Engineer: The binder covers a mostly helical surface on a thioredoxin family protein from Bacillaceae, where hydrophobic side chains lie among charged ones.

The target sequence is MREISRHQLIQMLGSQVGVSFIYFYSPFCGTCKLATKMLGVILSDLCPTLQINKCNINGVPDVAQSLKIKSVPLLLILKHGEIVEEIYAFRSIEHLNKILEQY

The starting minibinder is MNGRGRRALREARRFIARNTSSPTYIRLAEDIARQVIEKFGREMRARGKDSYSDAEFRRLLRLVERALRRLLA

Backbone model:
Amino acid sequence: MREISRHQLIQMLGSQVGVSFIYFYSPFCGTCKLATKMLGVILSDLCPTLQINKCNINGVPDVAQSLKIKSVPLLLILKHGEIVEEIYAFRSIEHLNKILEQY
Amino acid sequence: MNGRGRRALREARRFIARNTSSPTYIRLAEDIARQVIEKFGREMRARGKDSYSDAEFRRLLRLVERALRRLLA
């Protein structure tokens, strides 16, 4: 997963083209360690052409407030500039894979 | 899942049992193993194949083990 800056995040939120995947996390979040591993194996072993951008939520408190992010881990899916998925429950690899293969 | 896919899943379960006792990691490891096996099966069927050669089966086992090592590391 590629780490993105605040400026890159804002650019993605403003884009009206394509599909973007943004994973919000915190280094101080215990459940994020498992969520990161789950996404890592999906990207390496199931969906190698998919790009998920990761963003440390502690670097973007203003954007987190504007998007009304409740907690981390969060997988956000943007399509044509709009939020189409907000995934807070990383239930299983099968569940995540089924969502991701739609895009 | 065909017979060699089911055999690959049995091998995955043995690997998992040797490498973790965590119920959470066992569940997720079986989950990724199944998804890798199903993906492989779809790719083989797209090439007109319903069964695997020995070489193809060995490749499947390596793909599954690689995913398991990545999760359980």

Analyst: Its second and third helices form the interface. All structures and binding outcomes here are computational estimates, not measurements. Each trial is compared with the template, the best design so far.

Engineer: Binder Val36, in helix 2, only grazes target Asp45 and Leu46. Does Val36Phe make the binder less effective?

Analyst: Yes, much less effective in the prediction. No reliable bound arrangement emerges, perhaps because the ring needs more room than the valine leaves.

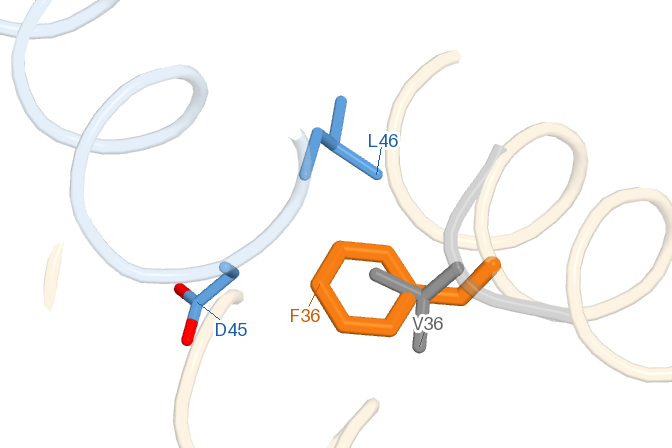
Val36Phe near target Asp45 and Leu46, with the old side chain gray, the new one orange and target residues blue. Only one of the repeated predictions is pictured each time, with dashes for its possible hydrogen bonds; a bond that most other predictions lack is treated as absent in the text.

Engineer: Binder Arg70, in helix 3, rests against target Val41 and Ser44 and forms a salt bridge with Asp45. Does Arg70Leu strengthen binding?

Analyst: No, predicted binding gets far weaker, and the binder cannot be placed confidently. Leucine cannot pair with the aspartate, a likely cause.

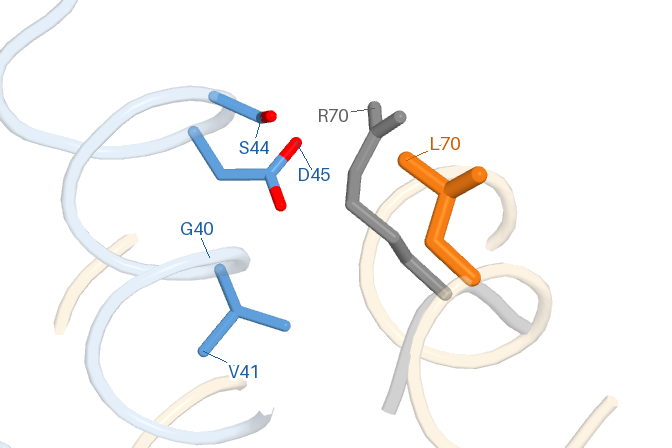
Arg70Leu, laid onto the earlier design's pose, beside target Gly40, Val41, Ser44 and Asp45.

Engineer: Binder Tyr25, in helix 2, lies against target Leu34. What does Tyr25Glu do to affinity?

Analyst: The predicted effect is strongly positive, so this becomes the template. Glu25 holds no steady target contact, and binder Arg70 slips off Val41, so contacts don't explain the gain. An acid may suit the neighborhood of target Lys37.

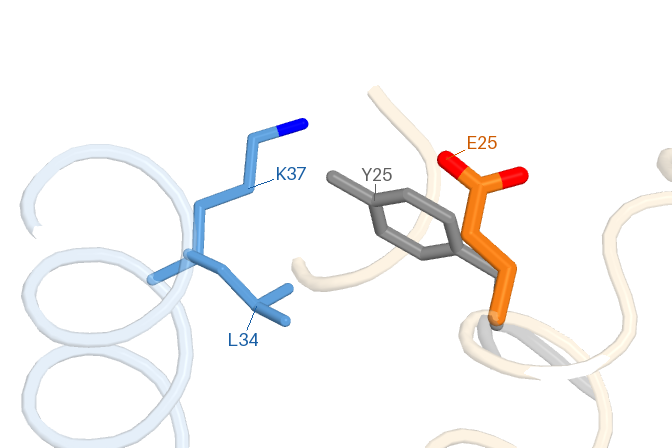
Tyr25Glu with target Leu34 and Lys37.

Engineer: With Glu25 in place, binder Arg70 still meets target Ser44 and Asp45. Does Arg70Leu make this template less effective?

Analyst: Yes, the prediction is again far worse. Leucine merely brushes target Lys37, Val41, Ser44 and Asp45, and binder Leu71 loses its backbone hydrogen bond to Lys37. A shorter, neutral side chain seems unable to anchor this edge.

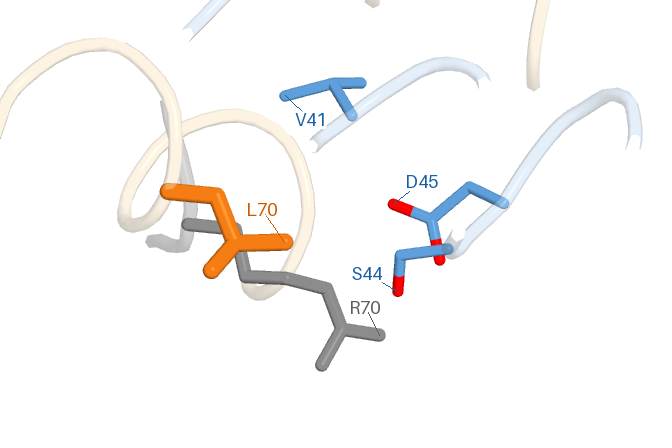
Arg70Leu with target Val41, Ser44 and Asp45.

Engineer: Binder Leu28, in helix 2, sits against target Leu34 and Met38. Does Leu28Lys tighten binding?

Analyst: No, modelled binding is much weaker, with no dependable complex. Putting a charge against those hydrophobic residues probably costs it water without supplying a partner.

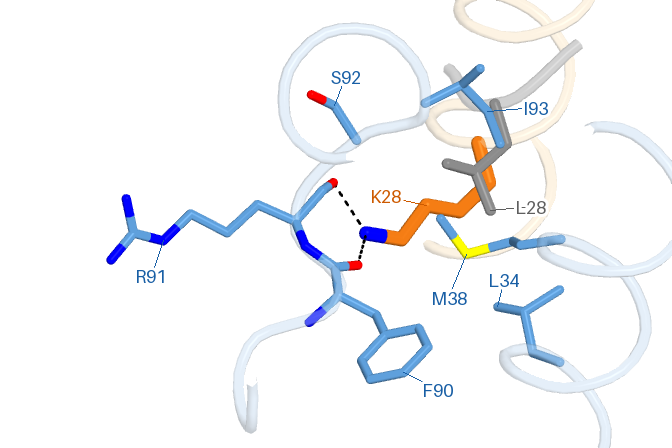
Leu28Lys among target Leu34, Met38, Phe90, Arg91, Ser92 and Ile93.

Engineer: Binder Leu71, in helix 3, contacts target Val41, and its backbone hydrogen-bonds to Lys37. How does Leu71Ile affect affinity?

Analyst: Negatively, by the prediction. Isoleucine keeps both contacts and also leans on Lys37, so no lost contact accounts for it. Its branching next to the backbone may suit the helix less well.

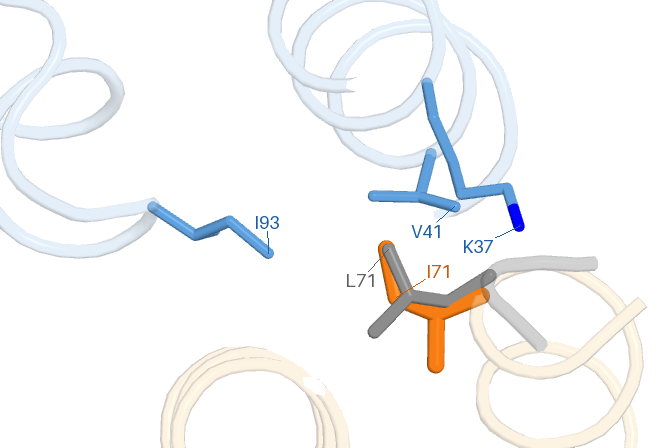
Leu71Ile with target Lys37, Val41 and Ile93.

Engineer: Binder Leu72, at the end of helix 3, hardly reaches target Lys37. Is the binder less effective with Leu72Met?

Analyst: Yes, it is predicted to be. Methionine makes the same glancing contact, so the interface offers no clear explanation.

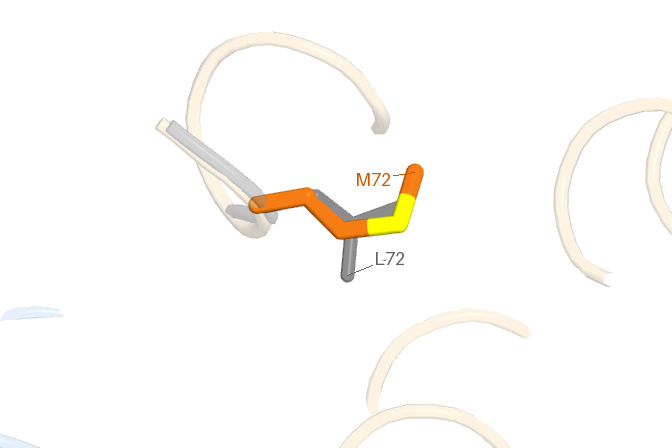
Leu72Met, with no target residue close enough to draw.

Engineer: Binder Ile32, in helix 2, nestles against target Val41, Leu46 and Ile93. Does Ile32Phe strengthen binding?

Analyst: No, computed binding gets weaker. The ring keeps those partners and adds Asp45, but its neighbors rearrange. Binder Leu28 reaches Ile93, Leu71 reaches Lys37, and Arg70 trades packing for a hydrogen bond at Ser44, while Arg27 loses its hydrogen bond to the backbone of target Arg91. The extra bulk may disturb how the binder sits.

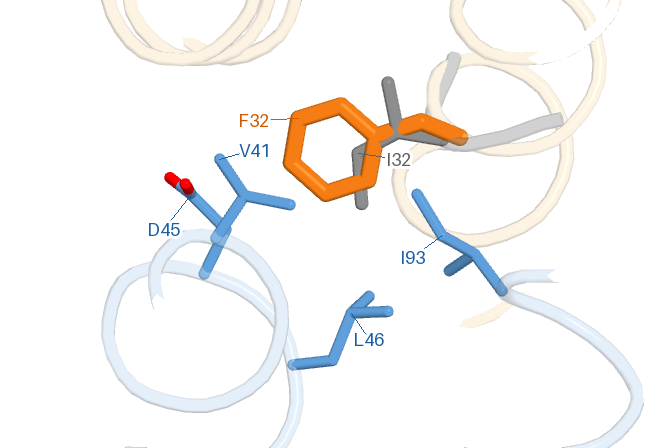
Ile32Phe with target Val41, Asp45, Leu46 and Ile93.

Engineer: Binder Arg70 touches target Ser44 and pairs with Asp45. What is the effect of Arg70Gln?

Analyst: Strongly negative for predicted affinity. Glutamine hydrogen-bonds to Ser44 and the Gly40 backbone and contacts Val41, but the salt bridge is gone. Binder Leu71 gains packing on Lys37 and Met38 while losing its backbone bond to Lys37. Taken with the leucine trials, this suggests that arginine's charge and reach matter more than polarity alone.

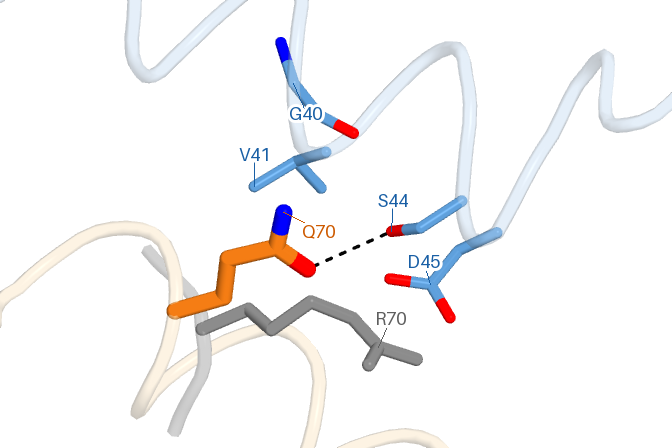
Arg70Gln with target Gly40, Val41, Ser44 and Asp45.

Engineer: Binder Asp31, in helix 2, hydrogen-bonds to the backbone of target Ile93 and Glu94 and rests on Ile93, though it lies near Glu94's negative charge. Does Asp31Trp make the binder less effective?

Analyst: Yes, far less in the prediction, which finds no convincing placement. Aspartate probably caps the exposed backbone NH groups at the start of that target helix. Tryptophan removes the like charge, but is bulky and cannot accept those bonds.

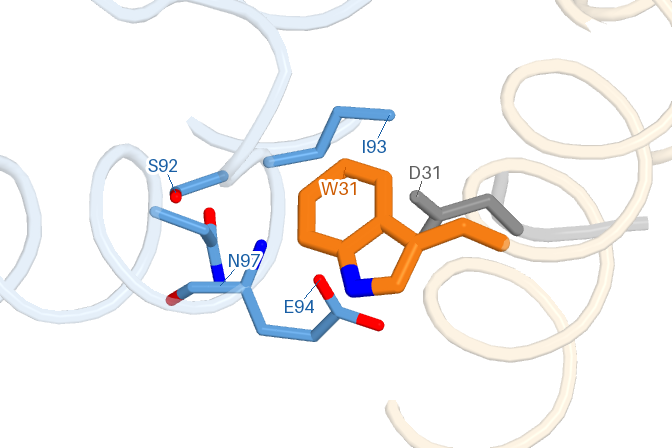
Asp31Trp with target Ser92, Ile93, Glu94 and Asn97.

Engineer: Back at binder Ile32, against target Val41, Leu46 and Ile93, does Ile32Leu strengthen binding?

Analyst: Yes, predicted binding is stronger, and the template now carries Tyr25Glu/Ile32Leu. The partners are unchanged, so they don't explain it. Leucine may favor the helix more than isoleucine does, without phenylalanine's bulk.

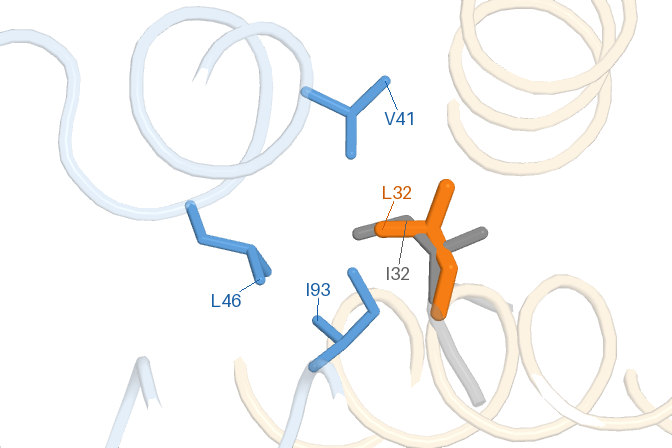
Ile32Leu with target Val41, Leu46 and Ile93.

Engineer: Binder Glu65, in helix 3, has no lasting contact with the target. Is the effect of Glu65Lys positive, negative or null?

Analyst: About null in the prediction, so the template stays. Lysine finds no partner either, which is probably why reversing the charge matters so little.

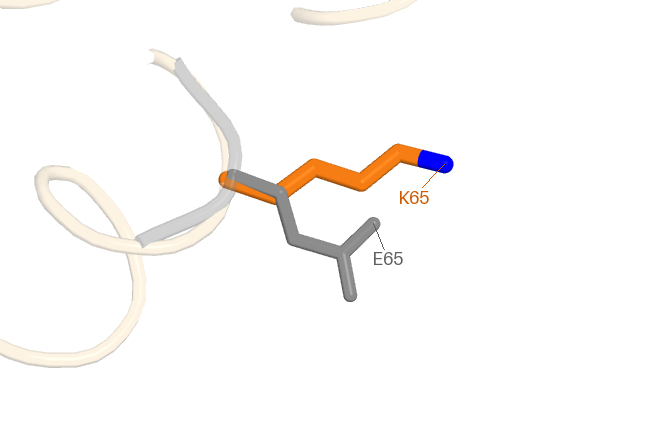
Glu65Lys, with no target residue near enough to show.

Engineer: In this template, binder Leu71 rests on target Val41. Does Leu71Phe make the binder less effective?

Analyst: No, it is predicted to be more effective, and the edit joins the template. Phenylalanine spreads across target Leu34, Lys37, Met38 and Val41, and its backbone hydrogen-bonds to Lys37. Binder Glu25 also gains a salt bridge to Lys37, although Ala73 loses its backbone bond there and Leu32 leaves Leu46. The ring likely covers hydrophobic surface that leucine and isoleucine leave open.

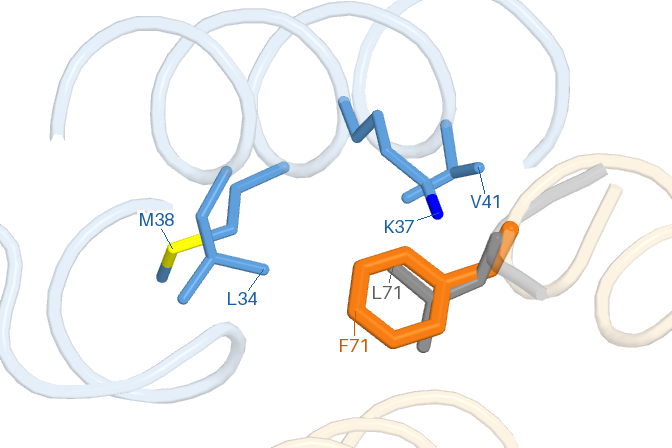
Leu71Phe with target Leu34, Lys37, Met38 and Val41.

Engineer: Binder Leu32 now touches target Val41 and Ile93. Does Leu32Ala improve binding?

Analyst: No, modelled binding stays about the same, and leucine remains. Alanine scarcely reaches either partner. At target Lys37, the Glu25 salt bridge and Phe71 backbone bond disappear while Ala73's bond returns, and binder Asp31 stops packing on Glu94. With Phe71 present, a helix-friendly residue that avoids crowding may be enough at position 32.

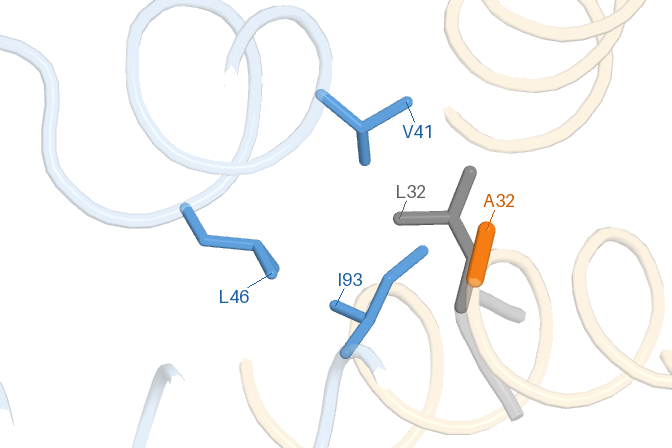
Leu32Ala with target Val41, Leu46 and Ile93.

Engineer: Binder Gln35, in helix 2, lies against target Leu46 and Glu94. How does Gln35Val affect affinity?

Analyst: The computed effect is roughly null, so it is not kept. Valine retains both partners and adds Asn97, while binder Asp31 loses its packing on Glu94. The glutamine's amide appears dispensable.

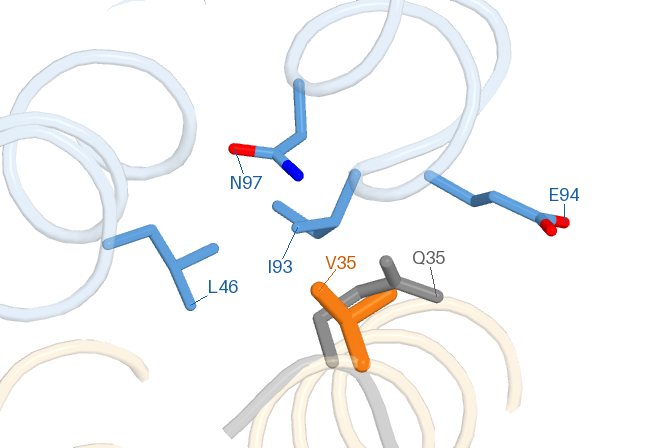
Gln35Val with target Leu46, Ile93, Glu94 and Asn97.

Engineer: Binder Ala67, in helix 3, touches target Asp45. Is the binder less effective with Ala67Gly?

Analyst: No, it is predicted to be about equally effective, and alanine stays. Glycine only skims Val41 and Asp45, suggesting that the methyl group contributes little.

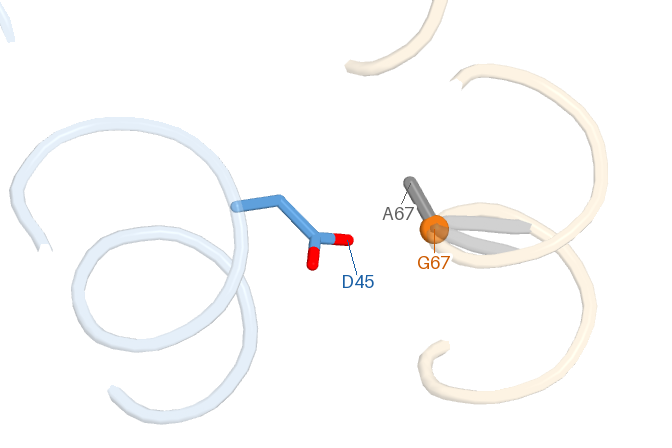
Ala67Gly with target Asp45.

Engineer: Binder Arg66, also in helix 3, forms a salt bridge with target Asp45. Does Arg66Ser strengthen binding?

Analyst: No, predicted binding is about unchanged, and so is the template. Serine makes no steady contact, and binder Arg70 comes off Ser44. Arg70 still pairs with Asp45, however, which may make the bridge from Arg66 redundant.

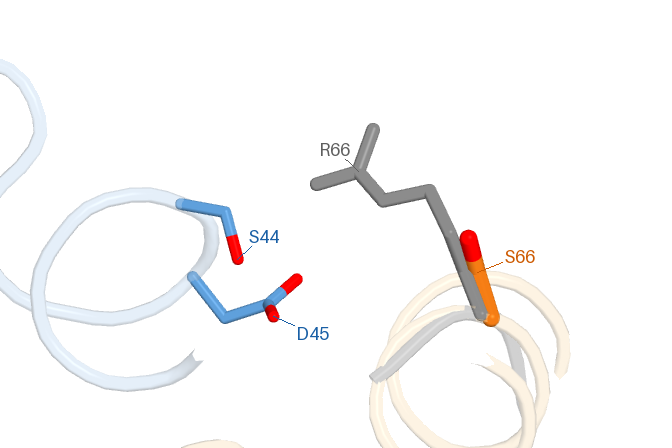
Arg66Ser with target Ser44 and Asp45.

Engineer: Binder Phe71 covers target Leu34, Lys37, Met38 and Val41, with a backbone bond to Lys37. What does Phe71Trp do to affinity?

Analyst: Essentially nothing in the prediction, so phenylalanine stays. Tryptophan keeps those contacts, while binder Gln35 gains a hydrogen bond to Asn97 and Arg70 settles against Asp45. Either aromatic seems large enough for this patch.

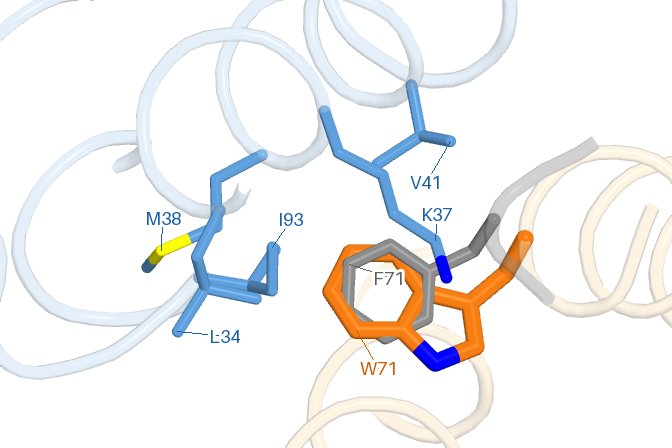
Phe71Trp with target Leu34, Lys37, Met38, Val41 and Ile93.

Engineer: Which design comes out best overall?

Analyst: The one carrying Tyr25Glu/Ile32Leu/Leu71Phe. It is predicted to bind far better than the starting design, with a confidently modelled interface.

Its sequence is MNGRGRRALREARRFIARNTSSPTEIRLAEDLARQVIEKFGREMRARGKDSYSDAEFRRLLRLVERALRRFLA

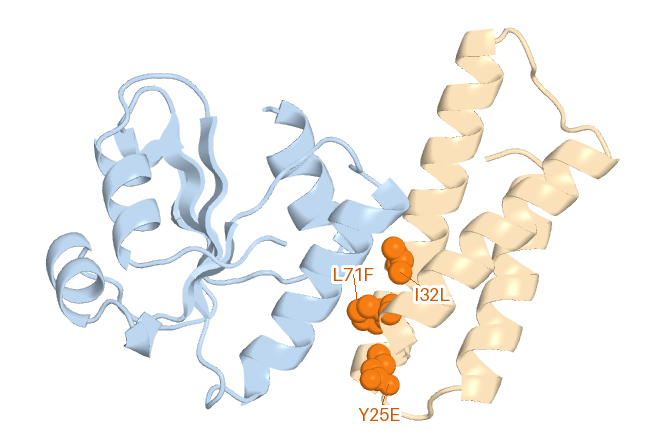
The whole final complex, with the target pale blue, the binder pale orange and side chains that differ from the start as orange spheres.

Engineer: What does this target want from a binder?

Analyst: The predictions favor hydrophobic cover for target Leu34, Met38 and Val41, supplied by leucine at binder position 28 and an aromatic at 71. Position 32, facing Val41 and Ile93, does better with leucine than isoleucine, and alanine serves about as well once Phe71 is present.

Around that core, they favor binder Asp31 bonding to the backbone of target Ile93 and Glu94, and Arg70 pairing with target Asp45. Glutamate is strongly preferred to tyrosine at binder position 25, though its salt bridge to target Lys37 comes and goes and cannot be the whole reason. Binder positions 35, 65, 66 and 67 each tolerate the replacement tried.

The predictions argue against lysine on the hydrophobic patch at binder position 28, large rings at 31, 32 or 36, neutral replacements for Arg70, isoleucine at 71 and methionine at 72. Extra contacts alone are no guarantee of better predicted binding, so each side chain should match the room and chemistry of the surface it faces.